Designing an antibody against a Bacillales helix-turn-helix regulator

The target was a helix-turn-helix transcriptional regulator from Bacillales: MNFNEAVVAAMEQLGLKKSDLSRATGYSYQYIHDLINGERRWNEDSINKVCHALGIQVNFEIDERRKDARESTNENI

The starting antibody Fv, numbered sequentially along each chain, was: VH: EVQLVESGGGLVQPGGSLRLSCAASGLHSQMPSARWVRQAPGKGLEWVSLIVLDTYPDYADSVKGRFIISRHNSKNILYLQMNSLRAEDTAVYFCARSNAYTGADVWGQGTAVTVSA VL: DIQLTQSPSFLSASVGDRVTITCRASQGVYNRFAWYQQKPGRAPKLLIYAADKLESGVPSRFSGSGSGTVFTLTISSLQPEDFATYYCQQDLESPETFGQGTKLEIK

Modelled complex:
């Protein structure tokens, strides 16, 4: 799930429109529209404000496979 | 199945105050984005105020600084505190809810406010 | 503020007629647009949301169209219960303005 999809999913769960997010972030409707439709890049400010308004946390983790070149398997499931 | 019920209307003199309440009940009664809309006798609908979640209110210019929208999430109650009332505030006041894709899909039946000397 | 102007303000029609009400916005509102029906002494009822989507429980004779600045509500075959006042509304920005209304009466 990409960030745009996560934002849309959160808005649907909360019952919010793009105009509500515009009001909650202080960004214009057009700016919110363009971000969600992928016509404008997200930056730190827009990510932080939108995540704050929606209660989304963004987490980063180092991929354990980059420390070990072996591909993991799922035979034990 | 959501129902909205307004209360708190009545007769008040100019300069007075009233507090309107809107209680939501029924299945899926949450109001993440809620509104007050009024209708003066014989006139059309006029948007008054909205609140998004609990913290992002906005107001029509005609009521800004005099009216305060708020709500109590645990009780599903929306409020409109109306101060410094004027004759032009005389109307039936409706509360309404909307969701991500619709306009106001659930409305209360309204509560009447009359501001008269 | 975004002004909405409905036309006509008053419409007289017969049962079975096809009627069309137009609403013009003073600036573009995308699909942030809805139509409501109101009968005397009652709360408004949502008919159409997102410009062209029919609300659940609303008869299929109602339809909406348009985007941007010009929107229409159409009733394909007027029924006795459709005589009411109709309002358009934008919810793009505050104030979330309504049109002045169109009163639809029996001819």
């Amino acid at each position: 799930m990409n960030f745009n999809e996560a934002v849309v999913a959160a808005m649907e769960q909360l019952g919010l429109k793009k105009s509500d997010l515009s009001r909650a972030t202080g960004y214009s409707y057009q700016y919110i529209h363009d971000l969600i439709n992928g016509e404008r890049r997200w930056n730190e400010d827009s990510i932080n404000k939108v995540c704050h308004a929606l209660g989304i946390q963004v987490n980063f983790e180092i991929d354990e496979r980059r420390k070990d070149a072996r591909e993991s398997t799922n035979e034990n499931i | 199945e959501v129902q909205l019920v307004e209360s708190g209307g009545g007769l008040v003199q100019p300069g007075g105050s009233l507090r309107l309440s809107c209680a939501a009940s029924g299945l899926h009664s949450q109001m993440p984005s809620a509104r007050w809309v009024r209708q003066a006798p014989g006139k059309g609908l006029e948007w008054v105020s909205l609140i998004v979640l609990d913290t992002y209110p906005d107001y029509a210019d005609s009521v800004k600084g005099r009216f305060i929208i708020s709500r109590h999430n645990s009780k599903n109650i929306l409020y409109l505190q109306m101060n410094s009332l004027r004759a032009e505030d005389t109307a039936v006041y409706f509360c309404a809810r909307s969701n991500a894709y619709t306009g106001a899909d659930v409305w209360g039946q309204g509560t009447a406010v009359t501001v008269s000397a | 503020d975004i002004q909405l102007t409905q036309s006509p303000s008053f419409l007289s029609a017969s049962v079975g007629d096809r009627v069309t009400i137009t609403c013009r916005a003073s600036q573009g509102v995308y699909n942030r647009f809805a139509w409501y029906q109101q009968k005397p002494g009652r709360a408004p009822k949502l008919l159409i949301y997102a410009a062209d989507k029919l609300e659940s429980g609303v008869p299929s004779r109602f339809s909406g169209s348009g985007s941007g600045t010009v929107f229409t509500l159409t009733i394909s075959s007027l029924q006795p219960e459709d005589f009411a006042t109709y309002y358009c509304q934008q919810d793009l920005e505050s104030p979330e303005t309504f049109g002045q209304g169109t009163k639809l009466e029996i001819k």

All structures and effects on binding described here were computed, not measured.

The first candidate, heavy-chain Y56→F/light-chain Y30→L, was predicted to diminish binding. In the starting design, Y56 in CDR-H2 rested against target A24, while Y30 in CDR-L1 lay against target Y29 and hydrogen-bonded to target Q30. Both substitutions removed a hydroxyl, and one also removed a ring. The candidate could not be placed reliably on the target, so the cause stayed unclear, and the starting design remained the template.

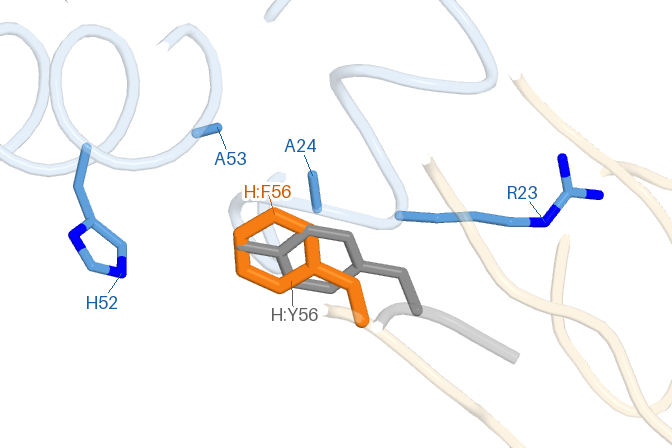
Heavy-chain Y56→F near target A24 and A53, with the old side chain gray, the new one orange and target residues blue. Each close-up shows one of several predicted models, with close polar atoms joined by dashes; the description keeps to bonds found in a majority of the models.

Light-chain V29→I/F33→L/L92→I was predicted to be beneficial and became the template. Positions 29 and 33 in CDR-L1 had no consistent contact with the target, and I92 in CDR-L3 met target Y29 as leucine had. Light-chain Y30, however, traded its hydrogen bond to target Q30 for contact with target H33. These hydrophobic swaps may have subtly reshaped the loops.

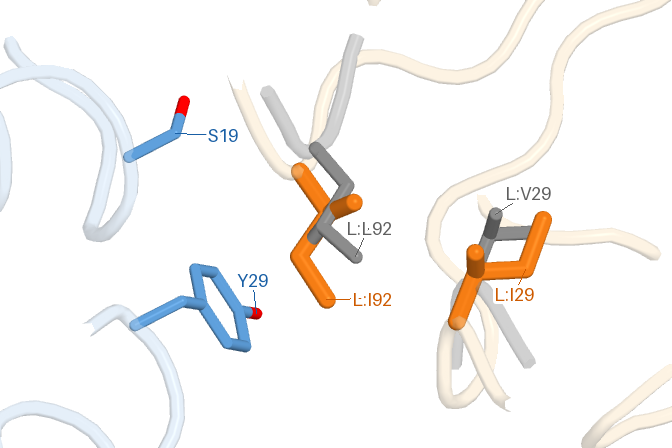
Light-chain L92→I and V29→I with target S19 and Y29.

Heavy-chain P32→V/light-chain E93→V was predicted to be deleterious and was dropped. In CDR-H1, valine kept proline's contact with target L14 but shifted from target G15 to L16. Light-chain position 93 only grazed target R23 either way. New salt bridges elsewhere did not compensate, perhaps because proline's rigid ring had suited the target loop at G15.

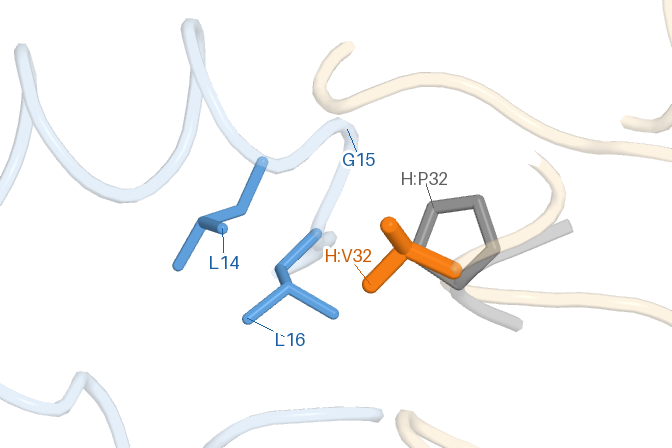
Heavy-chain P32→V beside target L14, G15 and L16.

Next came heavy-chain S33→R/light-chain I92→S/E96→D, which was predicted to diminish binding sharply. In the template, S33 hydrogen-bonded to target D20, I92 touched target Y29, and E96 formed a salt bridge with target R23. Arginine might have paired with D20, but it also brought bulk and positive charge near target K17. No dependable complex emerged to show which substitution mattered, and none was kept.

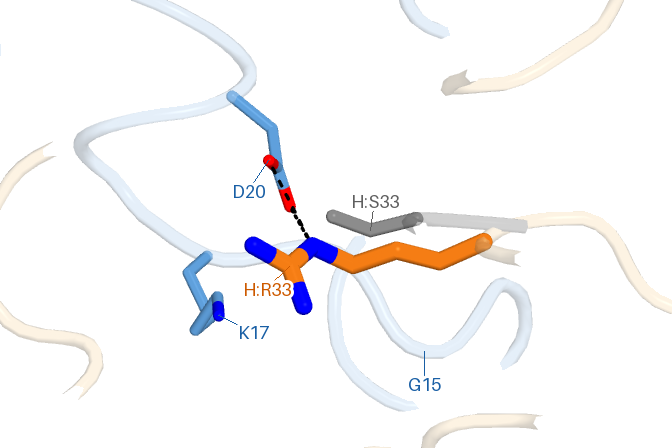
Heavy-chain S33→R with target G15, K17 and D20.

For heavy-chain S98→L/light-chain D91→Y, the predicted effect was strongly deleterious, and the template stood. S98 in CDR-H3 had only brushed the target, but D91 had formed a salt bridge with target K17 and a backbone hydrogen bond to target S19. The candidate's position was too uncertain to read. Removing the lysine's acidic partner while crowding it with larger side chains was a plausible cause.

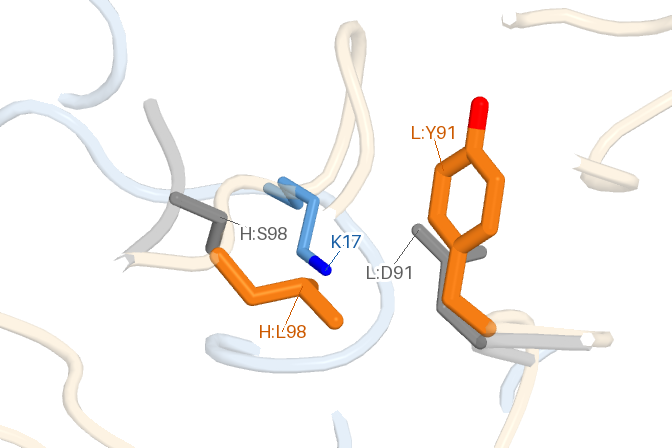
Light-chain D91→Y and heavy-chain S98→L near target K17, overlaid on the template's pose.

Heavy-chain Y101→E/light-chain R32→E was predicted to boost binding, and both substitutions were carried forward. R32 in CDR-L1 had held a positive charge close to target K17. Glutamate turned that repulsion into a salt bridge and added a hydrogen bond to target Y29, which it still lay against. E101 in CDR-H3 only skimmed K17, so the charge reversal was the likelier contributor, though it was not tested alone.

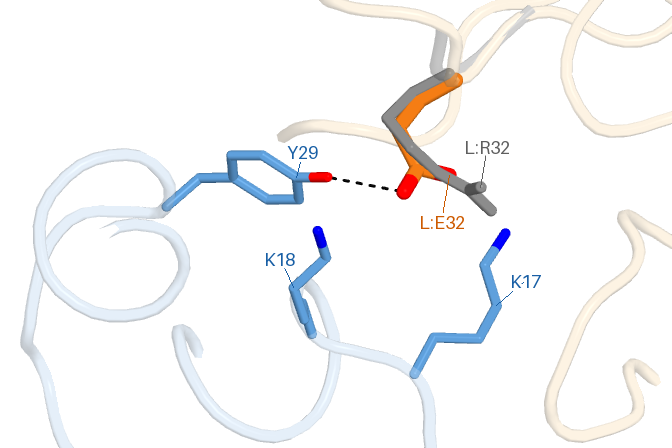
Light-chain R32→E with target K17, K18 and Y29.

The heavy-chain pair A100→S/E101→G was predicted to be beneficial and gave the next template. The contacts did not explain why: serine touched target G15 less than alanine had, and glycine made only glancing contact with target G15 and K17. Glycine's flexibility may have helped CDR-H3 settle beside this loop.

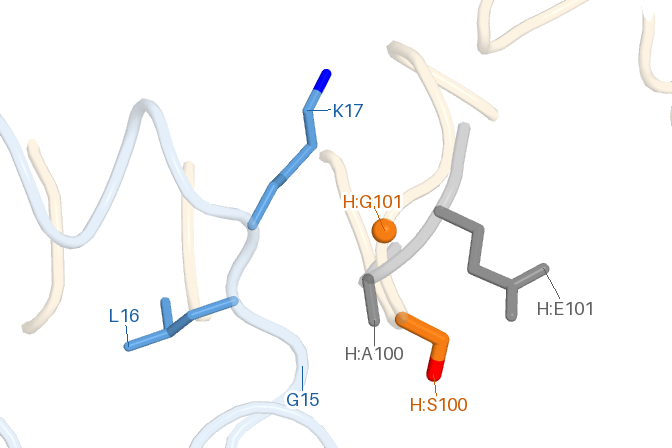
Heavy-chain A100→S and E101→G beside target G15, L16 and K17.

With heavy-chain V52→L/G101→A, binding was predicted to diminish, and the template was retained. Leucine in CDR-H2 reached beyond target D20 to R23 and A24, while A101 only grazed target K17. Meanwhile heavy-chain P32 lost target L14 and G15, and heavy-chain L53 lost target L16. The extra bulk may have nudged the heavy chain away from that patch.

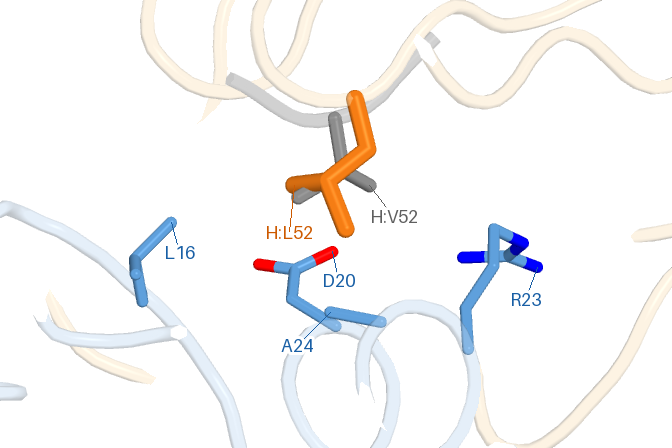
Heavy-chain V52→L with target L16, D20, R23 and A24.

Heavy-chain N99→D/light-chain S94→R was predicted to be neutral and was not adopted. Position 99 stayed at the fringe of the interface near target G15. Arginine gave up serine's hydrogen bond to target R23, but the backbone of light-chain D91 gained one to the same residue, possibly offsetting the loss.

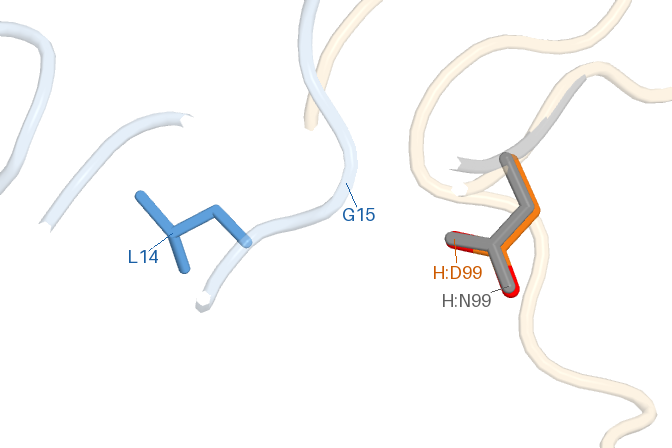
Heavy-chain N99→D near target L14 and G15.

Heavy-chain S100→P/light-chain Y30→Q/S94→T was predicted to be highly deleterious and was set aside. Q30 hydrogen-bonded to target Q30 and H33 but gave up tyrosine's contact with target Y29. T94 lost the hydrogen bond to target R23, and P100 made only faint contacts. The salt bridge between light-chain E32 and target K17 also disappeared, suggesting that the new hydrogen bonds were a poor trade.

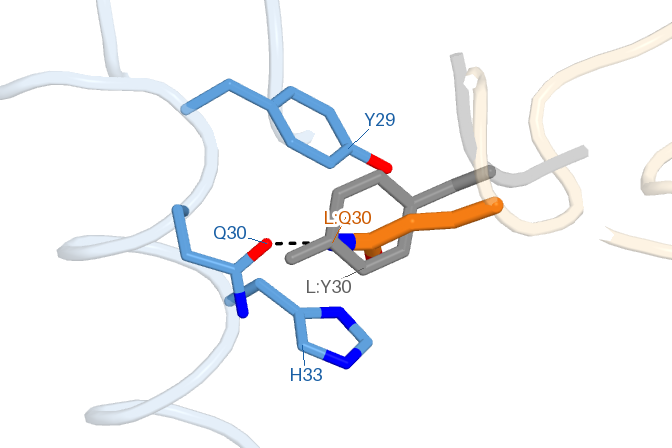
Light-chain Y30→Q with target Y29, Q30 and H33.

The candidate carrying heavy-chain L50→D/V52→I was predicted to diminish binding, leaving the template unchanged. In CDR-H2, aspartate replaced leucine's nonpolar contact with target R23 by a salt bridge, and isoleucine touched R23 as well as target D20. Yet light-chain E32 again lost target K17, and positively charged heavy-chain R35 sat close to that lysine. Gaining one charge pair apparently did not repay disturbing another.

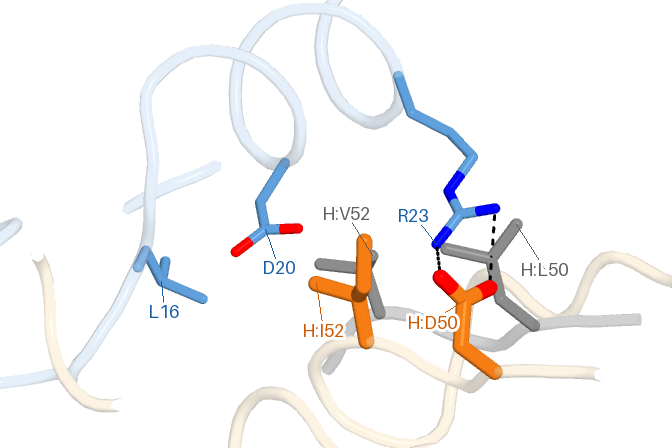
Heavy-chain V52→I and L50→D with target L16, D20 and R23.

Heavy-chain S33→V/Y56→W was predicted to boost binding and became the template. Valine replaced serine's hydrogen bond to target D20 with close packing. Tryptophan kept the contact with target A24, hydrogen-bonded to its backbone and extended to target A53. Its broad ring, which carries a hydrogen-bond donor, seemed well suited to these small helical residues, although valine may have shared the credit. Heavy-chain G101 also gained a backbone-to-backbone hydrogen bond with target G15.

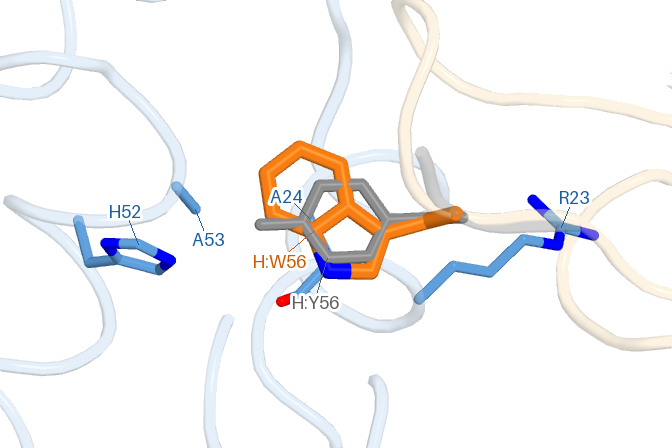
Heavy-chain Y56→W with target R23, A24, H52 and A53.

Heavy-chain P32→W/light-chain I92→T/E96→D was predicted to diminish binding greatly and was discarded. Tryptophan contacted target L14 instead of G15. T92 still met target Y29, and D96 still paired with target R23. With those contacts preserved, the size of the drop was hard to explain, though leaving G15 echoed the earlier valine at heavy-chain position 32.

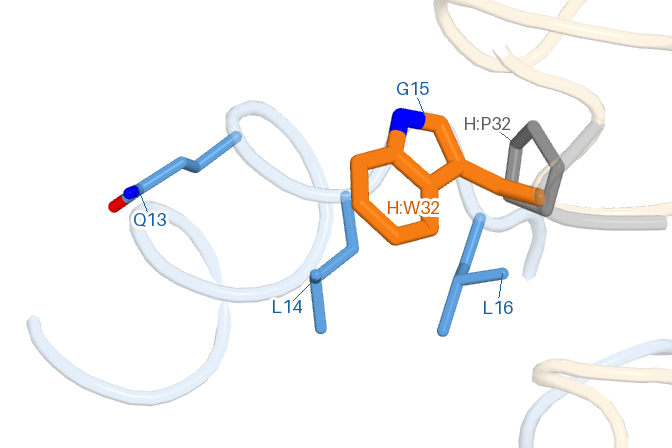
Heavy-chain P32→W beside target Q13, L14, G15 and L16.

Heavy-chain P32→L/N99→Y/G101→W was predicted to be strongly deleterious, so the template stayed. L32 likewise moved from target G15 to L14, and Y99 remained peripheral. W101 reached target M11 and E12 but lost glycine's backbone hydrogen bond to G15. Heavy-chain W56 also came away from target A24 and A53, suggesting that the larger residues had shifted the whole heavy chain.

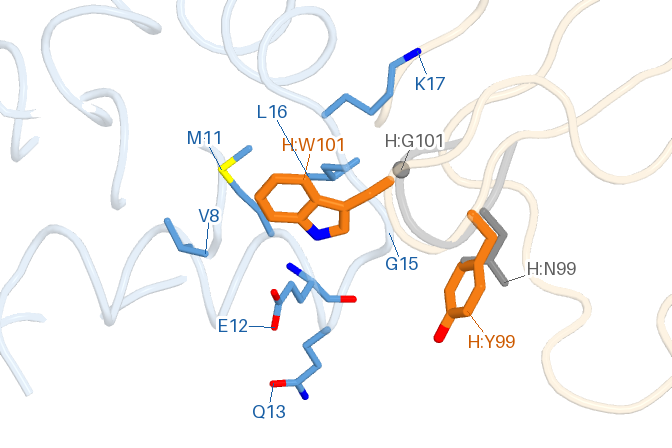
Heavy-chain G101→W and N99→Y near target M11, E12, Q13 and G15.

For heavy-chain W56→V/light-chain S94→Y, the prediction was diminished binding, and neither substitution was kept. Valine made no lasting contact where tryptophan had engaged target A24 and A53, probably because it was too short and had no side-chain hydrogen-bond donor. Light-chain position 94 only brushed target R23 before and after.

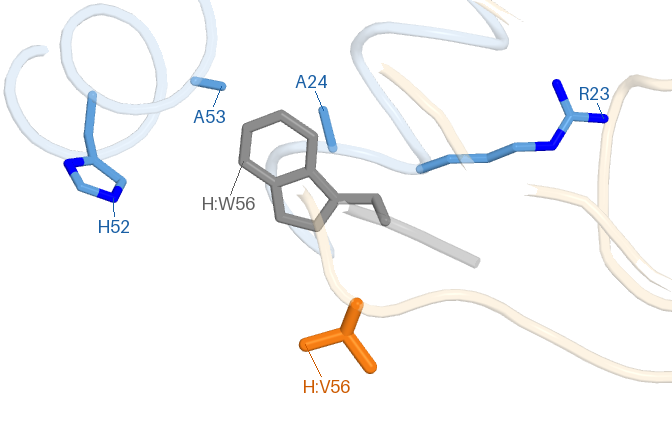
Heavy-chain W56→V with target R23, A24, H52 and A53.

The best design overall carried heavy-chain S33→V/Y56→W/A100→S/Y101→G and light-chain V29→I/R32→E/F33→L/L92→I. It had a confidently modelled interface and was predicted to bind far better than the starting design: VH: EVQLVESGGGLVQPGGSLRLSCAASGLHSQMPVARWVRQAPGKGLEWVSLIVLDTWPDYADSVKGRFIISRHNSKNILYLQMNSLRAEDTAVYFCARSNSGTGADVWGQGTAVTVSA VL: DIQLTQSPSFLSASVGDRVTITCRASQGIYNELAWYQQKPGRAPKLLIYAADKLESGVPSRFSGSGSGTVFTLTISSLQPEDFATYYCQQDIESPETFGQGTKLEIK

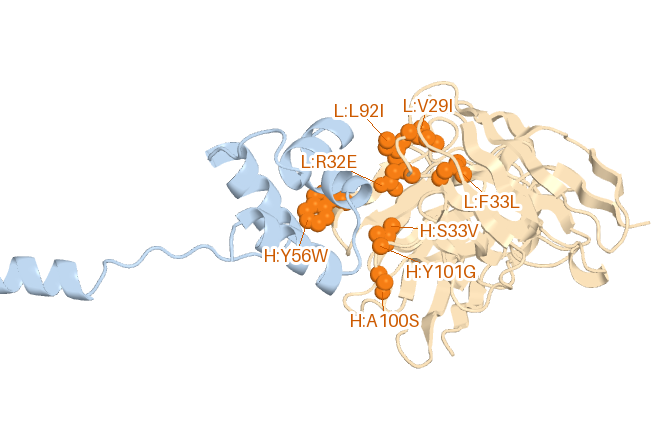
The final complex, with the target pale blue, the antibody pale orange and the substituted side chains as orange spheres.

Taken together, the predictions favored acidic partners for the target's positive charges: light-chain E32 and D91 for target K17, and light-chain E96 for target R23. They favored tryptophan at heavy-chain 56 against target A24 and A53, and light-chain Y30 and I92 around target Y29. Along the target's G15 loop they preferred heavy-chain P32 and G101, with L53 against target L16. Near target D20 and R23, the nonpolar heavy-chain residues V33, L50 and V52 were favored.

The predictions argued against positive charge near target K17, extra bulk at heavy-chain 32, 52 or 101, and new polar contacts gained at the expense of existing ones. Because every candidate combined substitutions, these preferences remain inferences rather than isolated effects.